# Designing a minibinder for an Asp23/Gls24 family protein

The edge of a beta strand poses a particular chemical problem. Its backbone can already hydrogen bond with water, so a binder has to replace those bonds while fitting its side chains against the oily and polar groups nearby. Here that edge belongs to a bacterial envelope stress response protein of the Asp23/Gls24 family, and its partner is an 85-residue minibinder.

The target sequence is: MNDTIAGNLHVANDVLADMVGNAALECYGVVGMAAPNAADGIAKILPASRLRRGVVVTTTEVGVHVELYVVIEYGTNINTVSQNLVDQVTFALSEYARVPLDGVEVHVQGVKVRK

The starting binder is: GRVRINVDIKEIKKMSPEELEEFLKKNFPPVSEEEFNELVKEVVEEEGEAQVYGVYPAKKGEPPRSSFALIKDGELIAALSVVEN

Predicted complex (target, then binder):
């Protein structure tokens, strides 16, 4: 009960991050998620079991703030893909989590050919 | 010649969208969206991938903004700044 209150905030953000990561992979032009790290070169694509490492969810006084770290597909318009990601994440959070959204940031980590 | 700007990716990743926009504009005149995408295409066709880092922030009630940098061999070779309608 008491652990649920303190852990509920962290668990909810982890659940939101997983939801967001899966929604992002369904967007056209997204090759995969990537961790926000200091690696040289292009960030490595995260495996399906670790998608939430490419999503940062922060609770604010307004609601939640979401940061996505993605690799974009060659031949797509980076701005268009980014806008579609924002729309998809906004829909997922409003439909399934019913949380107010403060904002969404899409952080592009590279461009690759999809295999 | 061309201005050479070595880029520390860790510093870019720590920047807010506003800081990134200012950094790119200060250090490298932005190119058009068409030119930026063409340059990215050339790098990917040659190397199979391209180092493109940037941020697309969206806040309720504000037009989205984006700033992207194309980096090759640790050097900034193109910058894009866009405000969506």

All structures and binding effects here, however plausible, are computed rather than measured.

In the starting model, the binder's first strand pairs with the target strand running from V104 to V108. Its third helix lies against target Y74, N77 and V111. Each trial makes one or two swaps in the baseline, meaning the best design so far.

## The interface rim

The K13W/A50F variant is predicted to bind less tightly than the baseline. Binder K13 hydrogen bonds to target Q109, whereas tryptophan rests against target N37, A38 and G41. Binder A50 shares a backbone hydrogen bond with target V111, which phenylalanine only grazes. Binder V40 and V44 also lose V111, so disruption there may explain the loss, though neither swap is isolated.

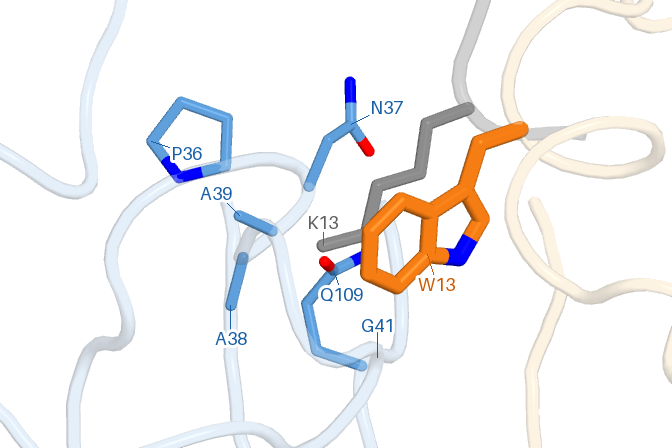
K13W beside target N37, A38, G41 and Q109, with the old side chain gray, the new one orange and target residues blue. Only one of the repeated predictions is pictured each time, with dashes for its possible hydrogen bonds; the text follows the consensus of the predictions, so the two can differ.

Against the baseline, the computed outcome for E84S is a wash. This glutamate on the binder's third strand only brushes target N79, and serine makes no lasting contact, so there seems little to lose.

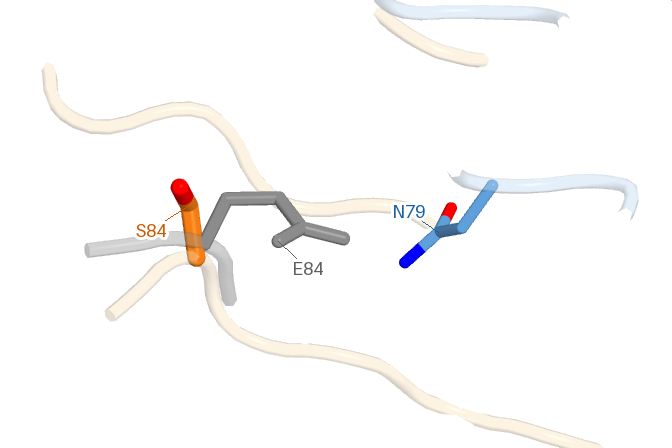
E84S near target N79.

## The paired strand and its neighbors

The outcome of V55A/Y56R is no real change in predicted binding. On the binder's first strand, alanine keeps valine's contact with target H107. Arginine keeps tyrosine's backbone bond to target V106 and its packing against S82 and Q83, but gives up N79, V86 and the hydrogen bond to Q83. New contacts from binder V40 and F68 may compensate.

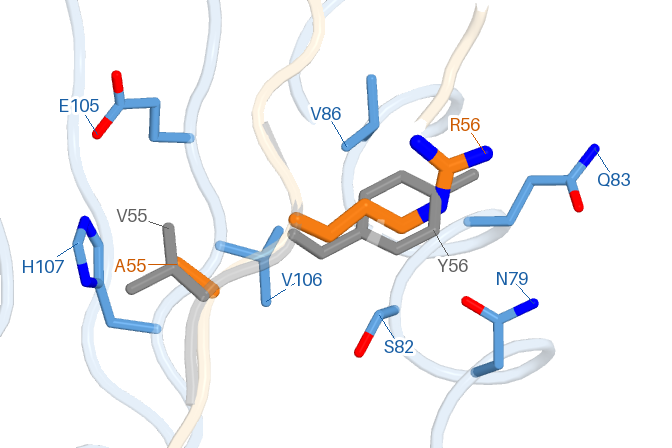
V55A/Y56R with target S82, Q83, V86 and H107.

The Q51N/V52S variant is expected to bind more weakly than the baseline. In the binder's loop, the shorter N51 retains target I42 but loses G41. Next door, serine loses valine's packing against target V108 and V111, along with the backbone bond to G110. A hydroxyl may suit this oily spot poorly, although either swap could be responsible.

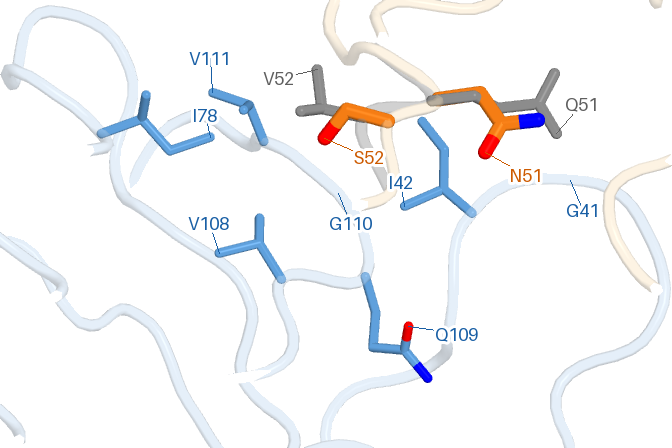
Q51N/V52S with target G41, I42, V108 and V111.

For F68P, the predicted outcome is a large loss. Binder F68 reaches from the second strand to target I78 and V108, and with proline there, no reliable bound arrangement emerges. Proline removes both the aromatic ring and a backbone NH, so it could damage the packing and the binder's own sheet.

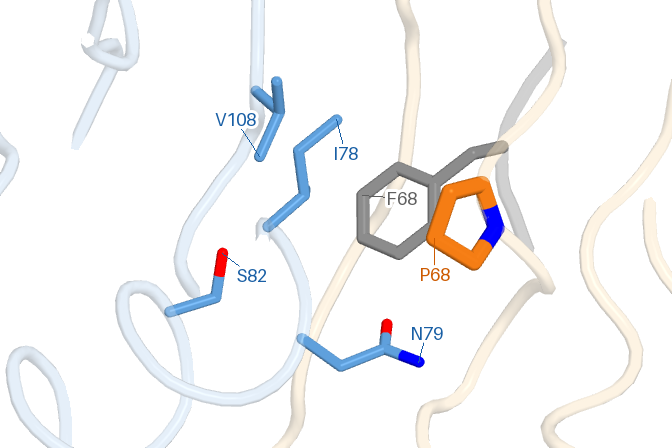
F68P with target I78, N79, S82 and V108.

V52W/Y56H brings a steep drop in modelled binding. The original first-strand residues both bond to the target's backbone and cover hydrophobic side chains, including V108 and V86. The variant cannot be placed with confidence, so crowding by tryptophan is only a guess.

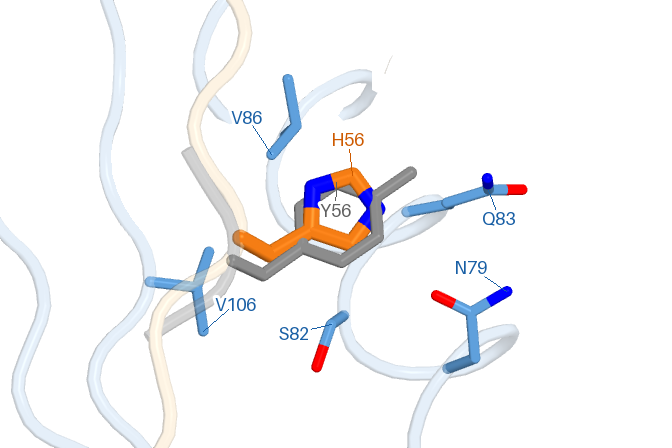
Y56H with target N79, S82, Q83 and V86.

The A58V variant is predicted to bind about as tightly as the baseline. Either residue touches target V86 and keeps the first strand's backbone bond to target V104, so the extra bulk appears to add little. The starting design remains the baseline.

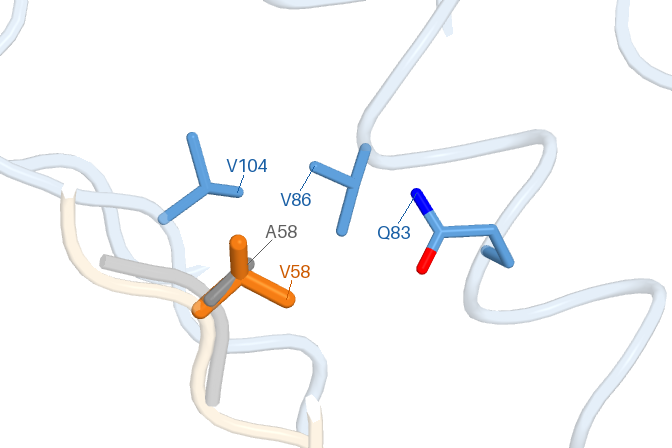
A58V with target Q83, V86 and V104.

## The third helix and the adjoining sheet

The computed outcome for E45M/E62K is a gain. On the third helix, methionine still lies against target Y74 but gives up glutamate's hydrogen bond to it. Binder loop residue 62 has no stable target contact in either form, yet nearby K59 gains a salt bridge to target D102. A more positive loop may favor that pairing, though the trial cannot separate the swaps. Both enter the baseline.

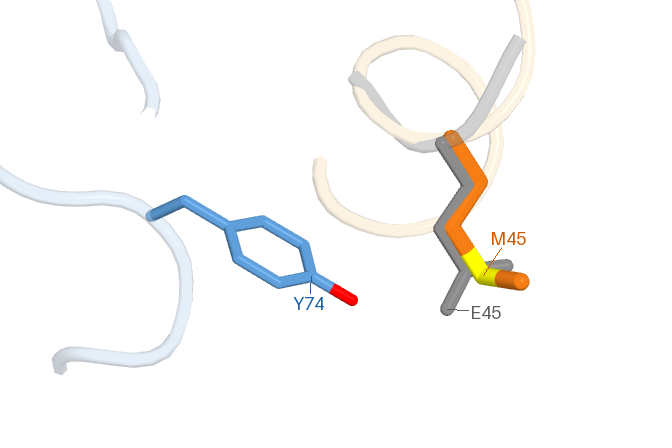
E45M beside target Y74.

The outcome of V52A is stronger predicted binding, and it too is carried forward. Alanine sheds valine's packing against target V108 and V111 but keeps the backbone bond to G110. Meanwhile, binder F36 meets target I78, and binder N37 touches target N77 and hydrogen bonds to the I78 backbone. A smaller, still nonpolar side chain may let the third helix settle closer.

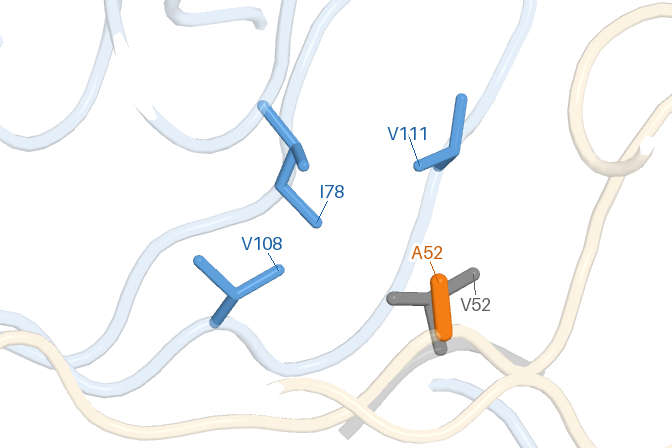
V52A with target I78, V108 and V111.

The E33S variant is predicted to bind far less tightly than the baseline. Glutamate on the third helix hydrogen bonds to target N77, while serine hardly reaches N77 or N79. Serine can form hydrogen bonds too, but is probably too short to do so here.

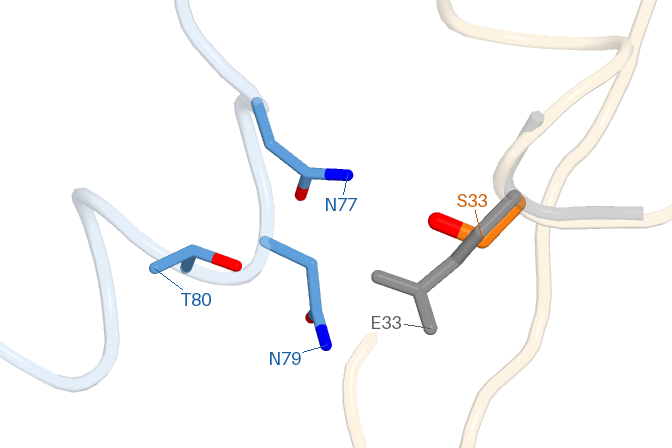
E33S with target N77, N79 and T80.

For G54L, the modelled result is a heavy loss. Binder G54 sits in the paired strand, bonded to the backbone of target V108, and the leucine variant has no dependable pose. The strands may meet where there is little room for a side chain.

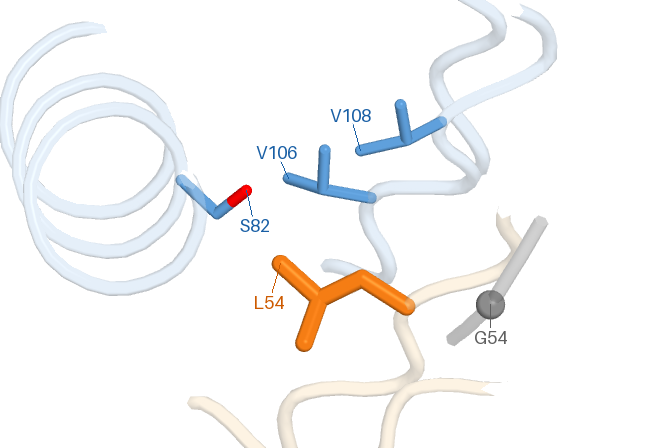
G54L with target S82, V106 and V108.

M45E/V82K produces a loss of predicted binding. Glutamate restores the hydrogen bond to target Y74, but lysine on the third strand only skims target N79, where valine packs. Binder Y56 and E84 also lose contacts with N79. That suggests trouble around this asparagine, without isolating the cause.

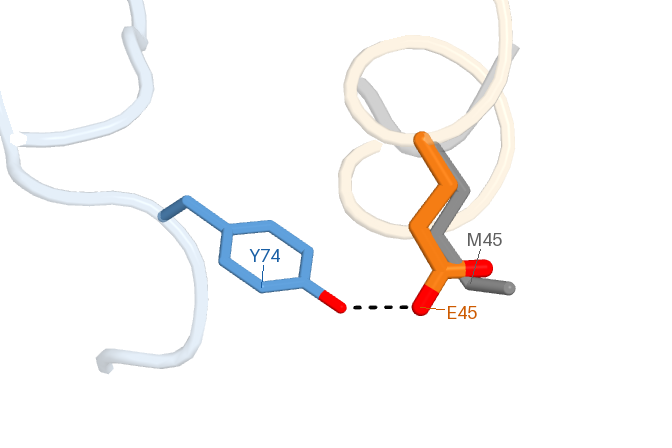
M45E beside target Y74.

The F68I variant is expected to bind much more weakly than the baseline. Isoleucine still touches target I78 and V108 but loses N79, and binder F36 and N37 lose their hold on the target's N77 and I78 patch. Hydrophobicity alone seems insufficient: the broad ring may help position the neighboring helix.

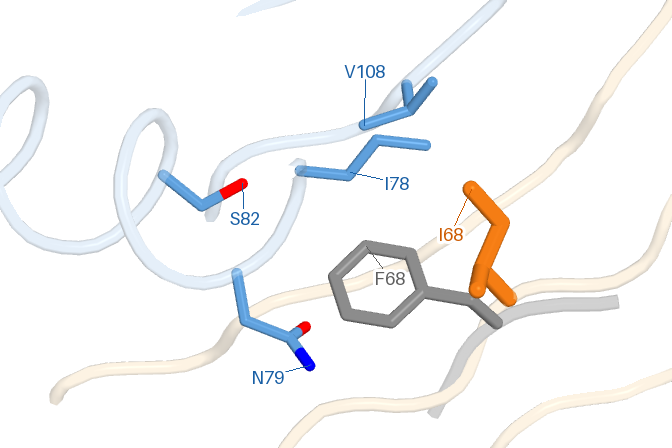
F68I with target I78, N79 and V108.

## Along the strand and its flanking loops

Against the baseline, the computed outcome for E49M is a loss. Glutamate in the binder's loop contacts target I42 and K112, while methionine keeps only K112. Losing I42 may matter, as may removing a negative charge beside a lysine.

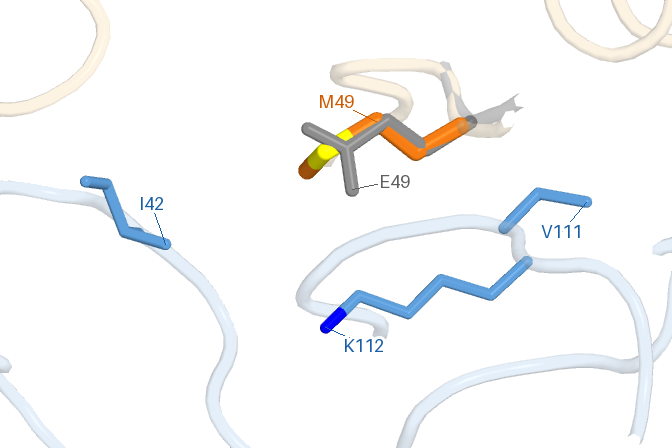
E49M with target I42, V111 and K112.

The outcome of G54P/V55N is a large fall in predicted binding. The baseline residues supply the backbone bond to target V108 and packing against H107, while the variant yields no trustworthy complex. Proline, rigid and lacking a backbone NH, plausibly breaks the strand pairing, though asparagine may contribute.

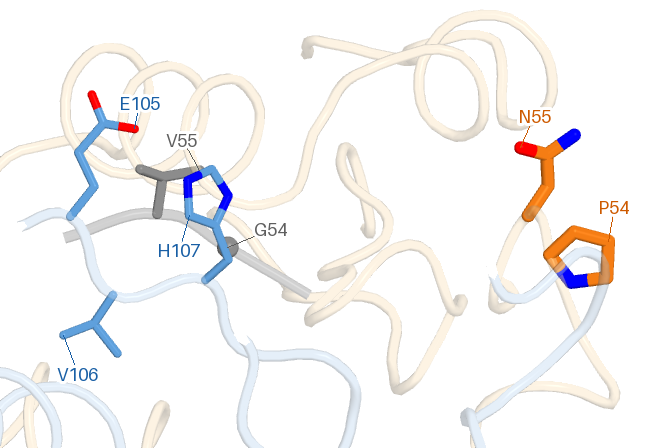
G54P/V55N laid onto the earlier design's pose, with target E105, V106 and H107.

The P57R variant is predicted to bind more tightly and becomes the baseline. Both residues lie against target E105, but binder K60 now forms a backbone bond to target D102, while binder V82 leaves target N79. Removing proline may let the first strand pair farther along. The positive charge could also suit E105, although no salt bridge between them appears.

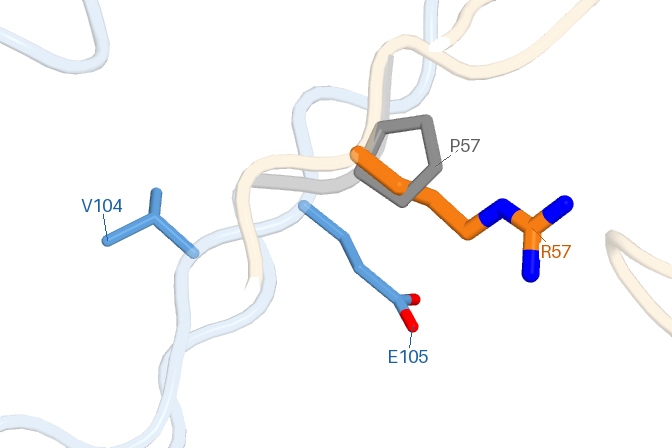
P57R with target V104 and E105.

For A50I/G54T, the modelled outcome is a large loss. These two small binder residues make backbone bonds to target V111 and V108, and with branched replacements the binder's placement becomes uncertain. Crowding would fit the earlier trials at both positions.

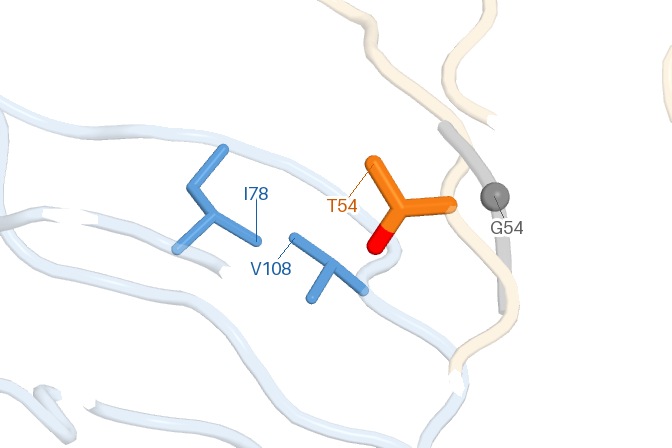
G54T with target I78 and V108.

## Side chains facing target N79 and Y74

L80E makes no real difference to predicted binding and is not kept. Leucine on the third strand has no persistent target contact, whereas glutamate hydrogen bonds to target N79. Binder G48 and E49 gain contacts with target V113 and K112, but binder F36 loses target I78, so the changes may cancel.

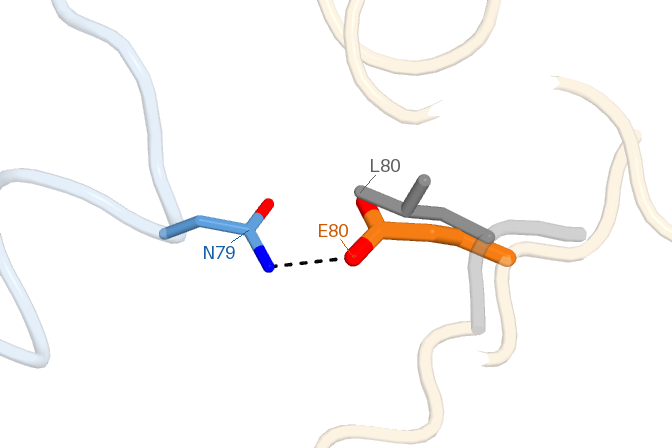
L80E near target N79.

The M45E variant is expected to bind about as tightly as the baseline, so methionine stays. Both side chains rest on target Y74, and glutamate adds a hydrogen bond. This suggests that E62K and V82K drove the earlier paired results, although the baseline has since changed.

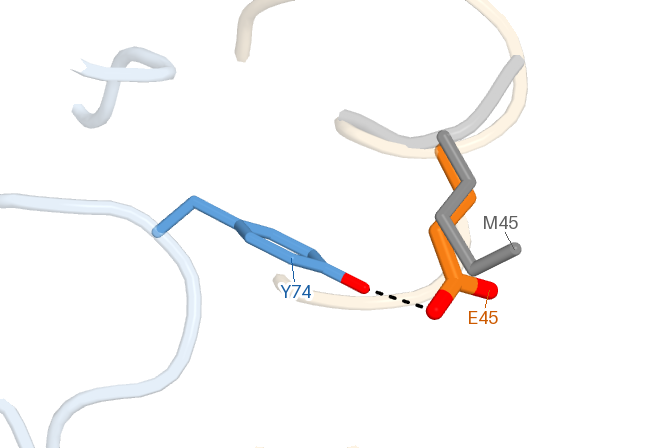
M45E beside target Y74.

## What this target wants

The best design carries E45M/V52A/P57R/E62K. It is predicted to bind far better than the start, with a confidently modelled interface.

Its sequence is: GRVRINVDIKEIKKMSPEELEEFLKKNFPPVSEEEFNELVKEVVMEEGEAQAYGVYRAKKGKPPRSSFALIKDGELIAALSVVEN

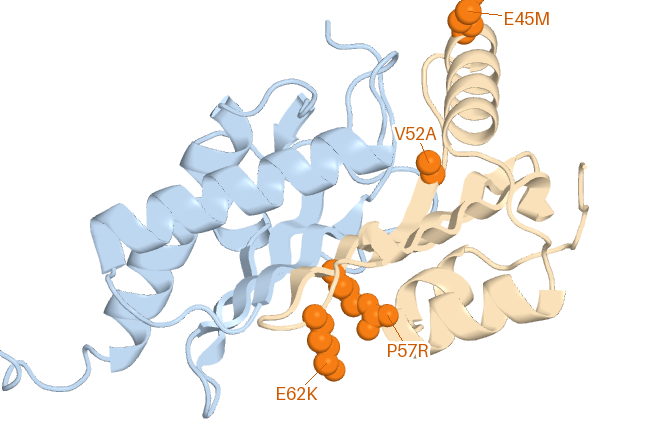
The final complex, with the target pale blue, the binder pale orange and side chains that differ from the start as orange spheres.

The predictions favor a long run of backbone hydrogen bonds, joining binder A50, A52, G54, Y56, A58 and K60 to target V111, G110, V108, V106, V104 and D102, respectively. One end prefers small binder residues, with glycine at 54 and alanine at 52 and probably 50. The other accepts alanine or valine at 58, prefers arginine to proline at 57, and seems to benefit from a positive loop near target D102.

Beside the strand, the models favor phenylalanine at binder position 68, covering target I78 and V108. They also favor glutamate at binder position 33, within reach of target N77 or N79, and at position 49, near target I42 and K112. Binder positions 45, 80 and 84 are more forgiving.

The predictions argue against adding bulk at binder positions 50, 52 and 54, placing proline in the contacting strands, shortening E33 or replacing the F68 ring. An extra side-chain hydrogen bond does not by itself promise tighter modelled binding, and a smaller side chain can help when its neighbors gain contacts in return.